The target was the ATP synthase epsilon chain of Wigglesworthia glossinidia brevipalpis. Its binding site was a surface of β-strands and loops, with exposed hydrophobic side chains bordered by polar and charged ones.

Target sequence: MNNKFYQLTVISAENFIFSNLVKKSNITGSEGNLGILPGHAPLITKIKPGLIHIISSKNIEEYIYLSGGILEINSNVVTVLADTAIRGKEIDEKKAIESKKNAEELILKSKERHEYIRAVIELSKAIAKLRVCKLSNK

Starting antibody Fv: VH: EVQLVQSGAEVKKPGSSVKVSCKASGGTFSNYYLSWVRQAPGQGLEWMGAIFLKYGTANYAQKFQGRVTITADESTSTAYMELSSLRSEDTAVYYCARPLNNTTELVYWGQGTLVTVSS VL: NFMLTQPHSVSESPGKTVTISCTRSSGDIRDGYYQWYQQRPGSAPTTVIYEDSKRPSGVPDRFSGSIDSSSNSASLTISGLKTEDEADYYCQSGDDSGIDTIFGGGTKLTVL

The two are predicted to dock like this:
Amino acid sequence: MNNKFYQLTVISAENFIFSNLVKKSNITGSEGNLGILPGHAPLITKIKPGLIHIISSKNIEEYIYLSGGILEINSNVVTVLADTAIRGKEIDEKKAIESKKNAEELILKSKERHEYIRAVIELSKAIAKLRVCKLSNK
Amino acid sequence: EVQLVQSGAEVKKPGSSVKVSCKASGGTFSNYYLSWVRQAPGQGLEWMGAIFLKYGTANYAQKFQGRVTITADESTSTAYMELSSLRSEDTAVYYCARPLNNTTELVYWGQGTLVTVSS
Amino acid sequence: NFMLTQPHSVSESPGKTVTISCTRSSGDIRDGYYQWYQQRPGSAPTTVIYEDSKRPSGVPDRFSGSIDSSSNSASLTISGLKTEDEADYYCQSGDDSGIDTIFGGGTKLTVL
């Protein structure tokens, strides 16, 4: 008999960010969506800057920014080991706007490939933070 | 079925440290999460912290930040709680506990370890 | 960052019904999952209710749990009270992230 919920844990190496029973979650990034329901097949994959949308077993919604990391799905345990993760209500919107503008300037000024790539990654992170702010504040 | 067996009672002097062990048997460390809770004589239950065993990431209650260290050895299915700079008010029974479904429900409890701090 | 407040003691006669309250000081009661533990002297706590209203195997159905949004509280109700129910009872929840554990102060149930 399938469980209605699974354990979702979002952590970094030094901090827990979220750990609860959830009904479903969705990881959204530049490469598309991954929906996670109870009974999802085993999976280990890298994730890029984006967010995770969480619907708790009590239908409470939350959005968490993810800078990237590793997603592991095994049975009824789902773990996101993030480089950085920030709950939407804790994101500094003004700082994220500034980071976006700085990254856009670096993209225009970049003369070397590694500088360009780094700036594009920082832009992706800033855009993801701003999207999480918008979704969390509506 | 999960069973948590803790190390035996200890008597300690003020200023020293104590390290209590908690060995799990029967079943697995599902969710890879284990909490430590203490109870001073005649007092209520007090959460000290927890560890996510798979990654060794610990979270501590603010009161114990800086004095408590929670670790685990997955190869022996054993968790440890070390409390330093002991005082007489640290005299308590120390429990390990772990969840069934979410990280904060404490369905499986160890038998408790009495730590007495006296000069 | 919230507290769970329980009455210090309650008493009731055998066969009657008692309700032990657990009031959340801030935030919405629905942002947590509420557990109830029974503890007899000299023993480790045992779980009588988890996830607001679920009973572990072996816990009689005269033990029930509920939450109430209007009073921002969780409740443990024991019907058909028996002398063996005399114990300390603790409510507990996690914070809204599910990481920190918060206990109520405990309630001593006396069966007279």

The prefixes H: and L: mark the binder's heavy and light chains, and unprefixed residues belong to the target. Numbering runs sequentially along each chain. All structures and outcomes were predicted rather than measured, so real binding may differ. Each step was compared with the parent sequence, the best design up to that point.

## Step 1: Light-chain loops

L:Tyr33Leu replaced a ring hydrogen-bonded to Ser57 and the Leu21 backbone, and L:Asp52Glu lengthened the salt-bridge partner of Lys58. L:Gly98Leu and L:Ile99Val altered residues lying along Phe16 to Asn20.

The set was predicted to be severely deleterious and was dropped. The binder could not be placed reliably, so the cause remained unclear, although losing the tyrosine's hydrogen bonds may have contributed.

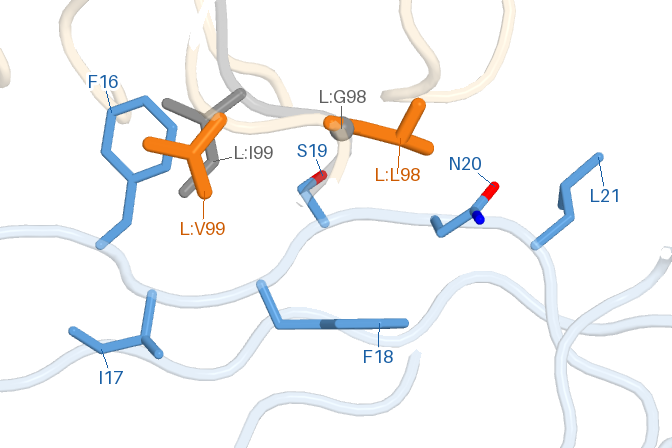
L:Ile99Val and L:Gly98Leu beside Phe16 to Leu21, with old side chains gray, new ones orange and target residues blue. Dashes in these pictures mark polar contacts in a single prediction; the text goes by what most predictions agree on, which may be fewer bonds.

## Step 2: CDR-H2, CDR-L1 and CDR-L3

H:Phe52Leu and H:Thr57Ile changed two residues resting on Phe16. L:Asp31Tyr replaced an acid that grazed Ile60, and L:Ile99Thr a side chain spanning Phe16 to Ser19.

This variant came out ahead in the prediction and became the parent sequence. H:Ile57 additionally reached Ile11 and L:Tyr31 settled against Ile60, while L:Asp96 lost its salt bridges to Arg87 and Lys89. Better hydrophobic coverage plausibly outweighed that loss, though no substitution was isolated.

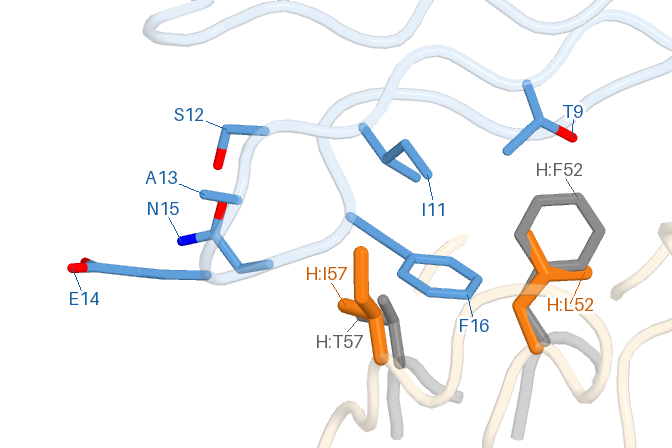
H:Thr57Ile and H:Phe52Leu near Ile11, Asn15 and Phe16.

## Step 3: Heavy positions 31 and 52

H:Asn31Lys changed a residue at the edge of Val77, and H:Leu52Ile one that contacted Ile11 and Phe16.

The pair was predicted to be neutral and was not kept. The lysine found no lasting partner and the isoleucine retained both contacts, suggesting that this hydrophobic patch accepted either branching pattern.

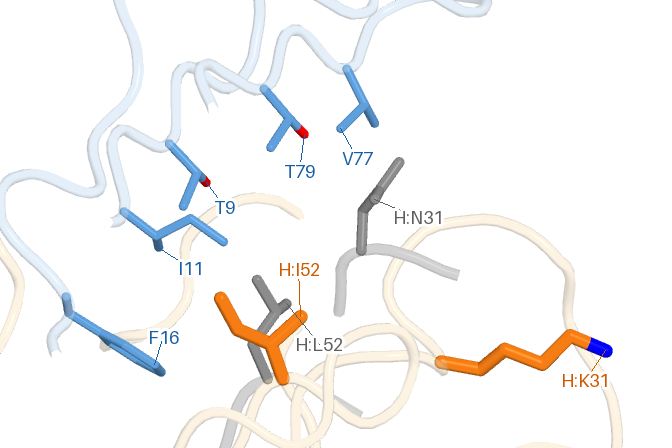
H:Leu52Ile and H:Asn31Lys with Ile11, Phe16 and Val77.

## Step 4: CDR-H2 and light position 98

H:Tyr55Leu removed a ring that covered Ile11, Thr79 and Leu81 and hydrogen-bonded to Glu72. H:Ile57Val shortened a contact with Ile11, Asn15 and Phe16. H:Ala58Arg and L:Gly98Pro changed residues that skimmed Glu14 and Ser19/Asn20, respectively.

Together they were predicted to destabilize the complex greatly, and the parent sequence stayed. No dependable binding geometry emerged to explain this. One possibility was that proline strained the backbone pairing of neighboring L:Ser97 with Ser19.

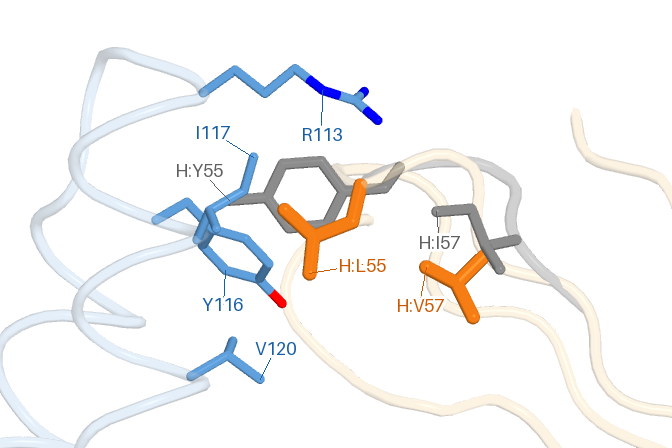
H:Tyr55Leu and H:Ile57Val with Arg113, Tyr116 and Ile117, the parent overlaid on the variant's pose.

## Step 5: Loops of both chains

H:Ile57Leu reshaped the contact with Ile11, Asn15 and Phe16. It came with substitutions at marginal contacts: H:Asn31Ser by Val77, L:Arg30Glu by Lys58 and Ile60, and L:Gly98His by Ser19 and Asn20.

The combination was predicted to be tolerated, without gain, and was set aside. H:Leu57 still covered Ile11 and Phe16, which probably preserved the fit. L:His98 hydrogen-bonded to Asn20, so that position apparently had room for a side chain.

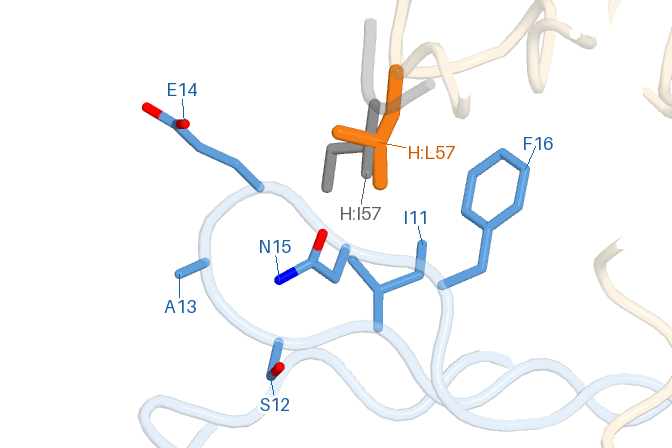
H:Ile57Leu beside the stretch from Ile11 to Phe16.

## Step 6: Two reversions

H:Leu52Phe and L:Tyr31Asp restored starting residues where leucine had touched Ile11 and Phe16 and tyrosine had touched Ile60.

In silico the variant ran level with the parent sequence, which was retained. The phenylalanine also reached Thr9, while the aspartate largely let go of Ile60. By inference, the gain in step 2 owed more to H:Thr57Ile, L:Ile99Thr or both.

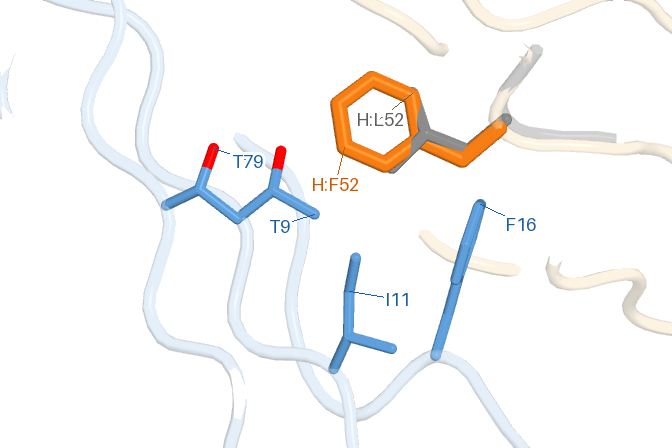
H:Leu52Phe among Thr9, Ile11, Phe16 and Thr79.

## Step 7: CDR-H2, CDR-H3 and CDR-L1

H:Lys54Tyr removed a salt bridge to Glu72, and H:Tyr55Ile the ring over Ile11, Thr79 and Leu81. H:Thr103Asn changed a hydrogen-bond partner of Ser19, and L:Gly32Glu a residue whose backbone bonded to Lys58.

The predicted effect was neutral, and nothing was carried forward. H:Ile55 touched only Thr79, but H:Tyr54 hydrogen-bonded to Glu72, H:Asn103 to Gln7 and Ser19, and L:Glu32 to Asn20. These polar contacts may have offset the reduced packing.

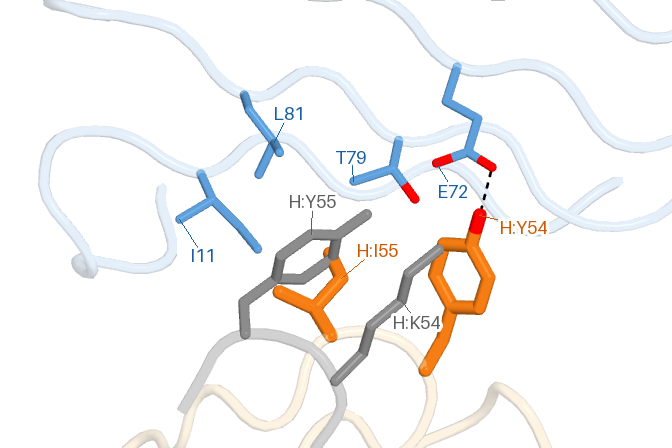
H:Tyr55Ile and H:Lys54Tyr with Ile11, Glu72, Thr79 and Leu81.

## Step 8: CDR-H2 and CDR-H3

H:Leu52Met and H:Tyr55Trp changed residues lying on Ile11. H:Asn102Lys and H:Thr103Glu put charges in place of neutral hydrogen-bond partners of Asn20 and Ser19.

The variant underperformed in silico and was discarded. Methionine and tryptophan maintained the hydrophobic contacts, but both charged residues left their old partners for Met1 and Asn3. The loss of bonds to Ser19 and Asn20 was a plausible cause, though H:Trp55 also lacked the bond to Glu72.

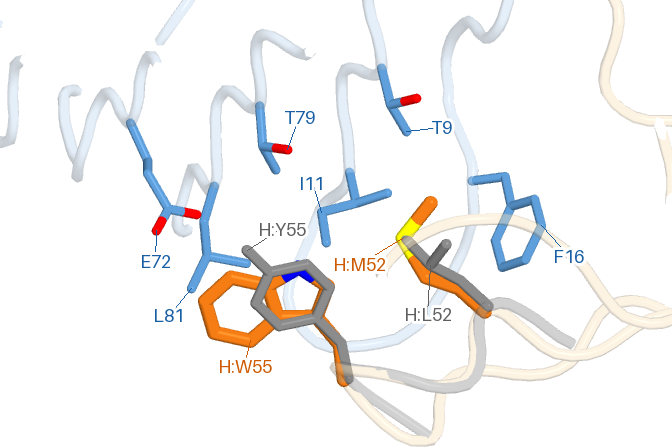
H:Tyr55Trp and H:Leu52Met with Ile11, Phe16, Thr79 and Leu81.

## Step 9: Heavy positions 52 and 57

H:Leu52Met and H:Ile57Val varied two side chains that each touched Ile11 and Phe16.

The pair came out neither ahead nor behind in the prediction, leaving the parent sequence unchanged. Methionine contacted Thr9 and Phe16, and valine Ile11 and Asn15. Between them they still covered the patch, which seemed sufficient.

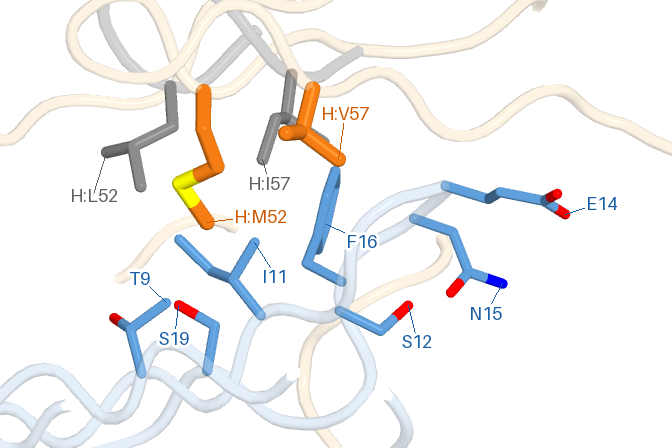
H:Ile57Val and H:Leu52Met near Thr9, Ile11, Asn15 and Phe16.

## Step 10: Heavy 101 and light 32

H:Asn101Arg replaced a residue resting against Leu21, and L:Gly32Glu again altered the backbone partner of Lys58.

This variant probably came out behind in the prediction and was not adopted. The arginine only brushed Leu21 and the target's N-terminus, while the glutamate kept the backbone bond and added one to Asn20. Elsewhere H:Tyr55 slipped off Ile11, but the contacts offered no clear explanation.

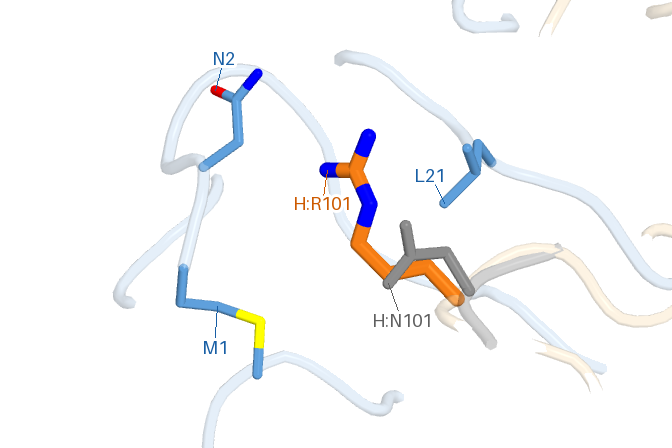
H:Asn101Arg with Met1, Asn2 and Leu21.

## Step 11: Heavy-chain loops

H:Leu52Val and H:Ile57Asp changed the pair on Ile11 and Phe16. H:Thr103Leu removed a hydroxyl at Ser19, and H:Asn31Gln lengthened a residue close to Val77.

These substitutions were predicted to be highly damaging and were dropped. No trustworthy pose remained. A charge against the hydrophobic patch, or the loss of hydrogen bonding to Ser19, could have been responsible.

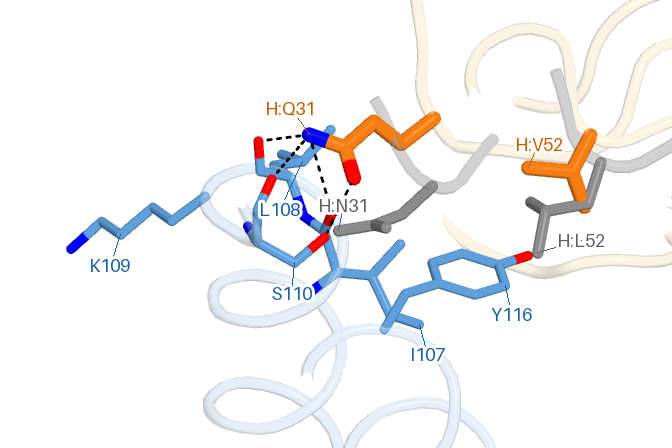
H:Asn31Gln and H:Leu52Val with Ile107, Leu108 and Tyr116, the parent overlaid on the variant's pose.

## Step 12: CDR-H3 asparagines

H:Asn101Arg and H:Asn102Ser replaced two residues touching Leu21, the second also hydrogen-bonded to Asn20.

The prediction was neutral, and the parent sequence stood. The arginine bonded to Asn3 and the serine stayed on Leu21. Both substitutions from step 10 had now been tolerated in other company, so their probable cost there seemed to depend on context.

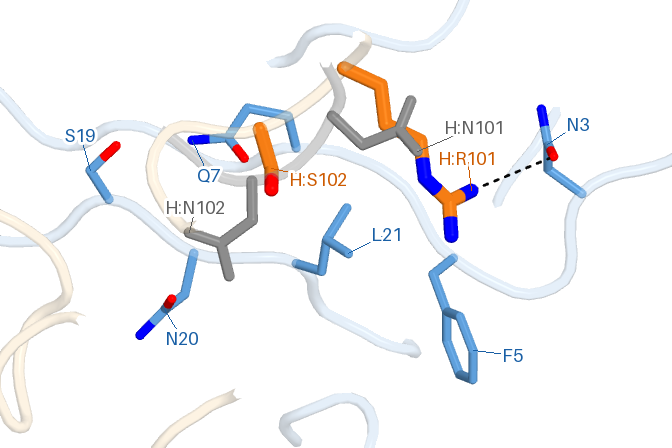
H:Asn102Ser and H:Asn101Arg with Asn3, Asn20 and Leu21.

## Step 13: Heavy 33 and light 96

H:Tyr33Met replaced a ring lying against Phe16, and L:Asp96Asn neutralized an acid that by then only grazed Asn20.

The pair was predicted to be beneficial and entered the parent sequence. Methionine kept the Phe16 contact, while L:Asn96 met Ile60 and hydrogen-bonded to Ser56 and, through its backbone, Asn20. H:Tyr55 gained a bond to Thr79 and H:Asn59 one to the Phe16 backbone, as the bonds to Glu72 disappeared. The flexible methionine, the neutral amide or both may have allowed closer seating.

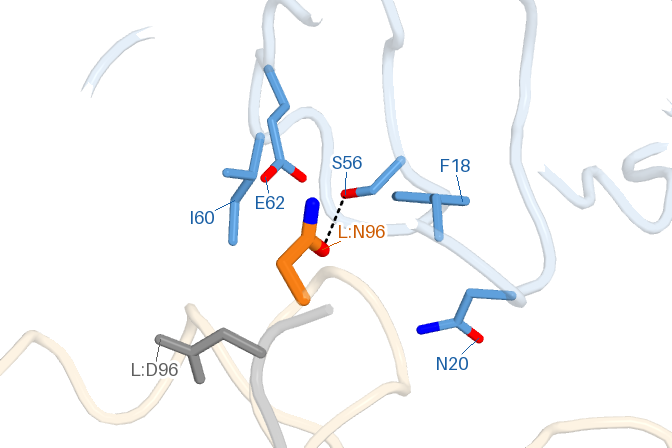
L:Asp96Asn among Asn20, Ser56, Ile60 and Glu62.

## Step 14: Heavy 29 and light 97

H:Phe29Ser changed a residue with no persistent target contact. L:Ser97Tyr enlarged one that touched Phe18, hydrogen-bonded to Arg87 and paired backbones with Ser19.

The variant outperformed the parent sequence in silico and replaced it. The tyrosine kept the backbone pairing, lay against Phe18, Glu62 and Arg87, and hydrogen-bonded to Glu62, although L:Asn96 lost its bonds to Asn20 and Ser56. A ring with a polar tip likely suited this mixed surface, but an indirect contribution from H:Phe29Ser could not be excluded.

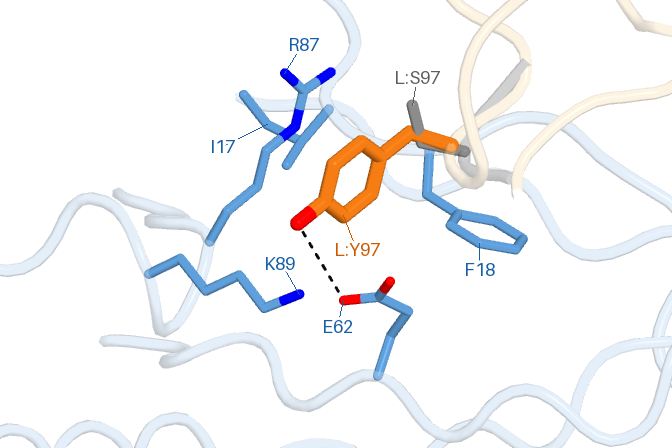
L:Ser97Tyr with Phe18, Glu62 and Arg87.

## The resulting design

The best design overall came from step 14 and finished far ahead of the start in the prediction, with a confidently modelled interface. It carried H:Phe29Ser, H:Tyr33Met, H:Phe52Leu, H:Thr57Ile, L:Asp31Tyr, L:Asp96Asn, L:Ser97Tyr and L:Ile99Thr.

Final sequence: VH: EVQLVQSGAEVKKPGSSVKVSCKASGGTSSNYMLSWVRQAPGQGLEWMGAILLKYGIANYAQKFQGRVTITADESTSTAYMELSSLRSEDTAVYYCARPLNNTTELVYWGQGTLVTVSS VL: NFMLTQPHSVSESPGKTVTISCTRSSGDIRYGYYQWYQQRPGSAPTTVIYEDSKRPSGVPDRFSGSIDSSSNSASLTISGLKTEDEADYYCQSGDNYGTDTIFGGGTKLTVL

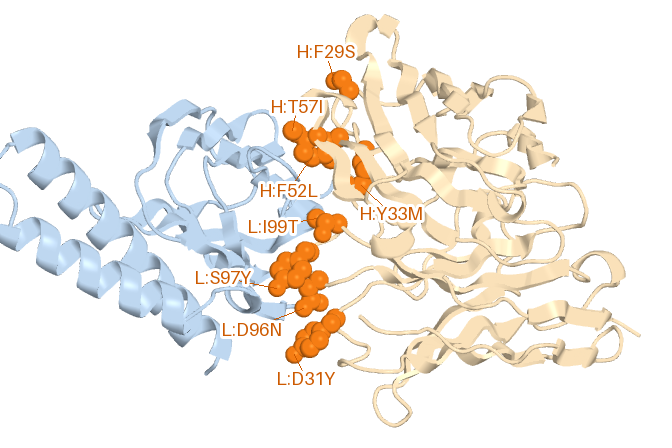
The final complex, with the target pale blue, the binder pale orange and side chains differing from the start as orange spheres.

The predictions favored hydrophobic cover over Ile11, Phe16, Thr79 and Leu81, supplied by H:Met33, H:Leu52, H:Tyr55 and H:Ile57, with several nonpolar shapes accepted at H:52 and H:57. Around Phe18 and Glu62 they favored a neutral amide at L:96, tyrosine at L:97 and threonine at L:99, each introduced alongside other substitutions. Small, neutral polar residues in CDR-H3 suited Ser19 to Leu21, and every retained design kept L:Tyr33 and L:Asp52 by Ser57 and Lys58.

The predictions argued against combinations that put aspartate at H:57, charged both H:102 and H:103, paired proline at L:98 with arginine at H:58, or replaced L:Tyr33 and L:Asp52 together. None of these was tested in isolation.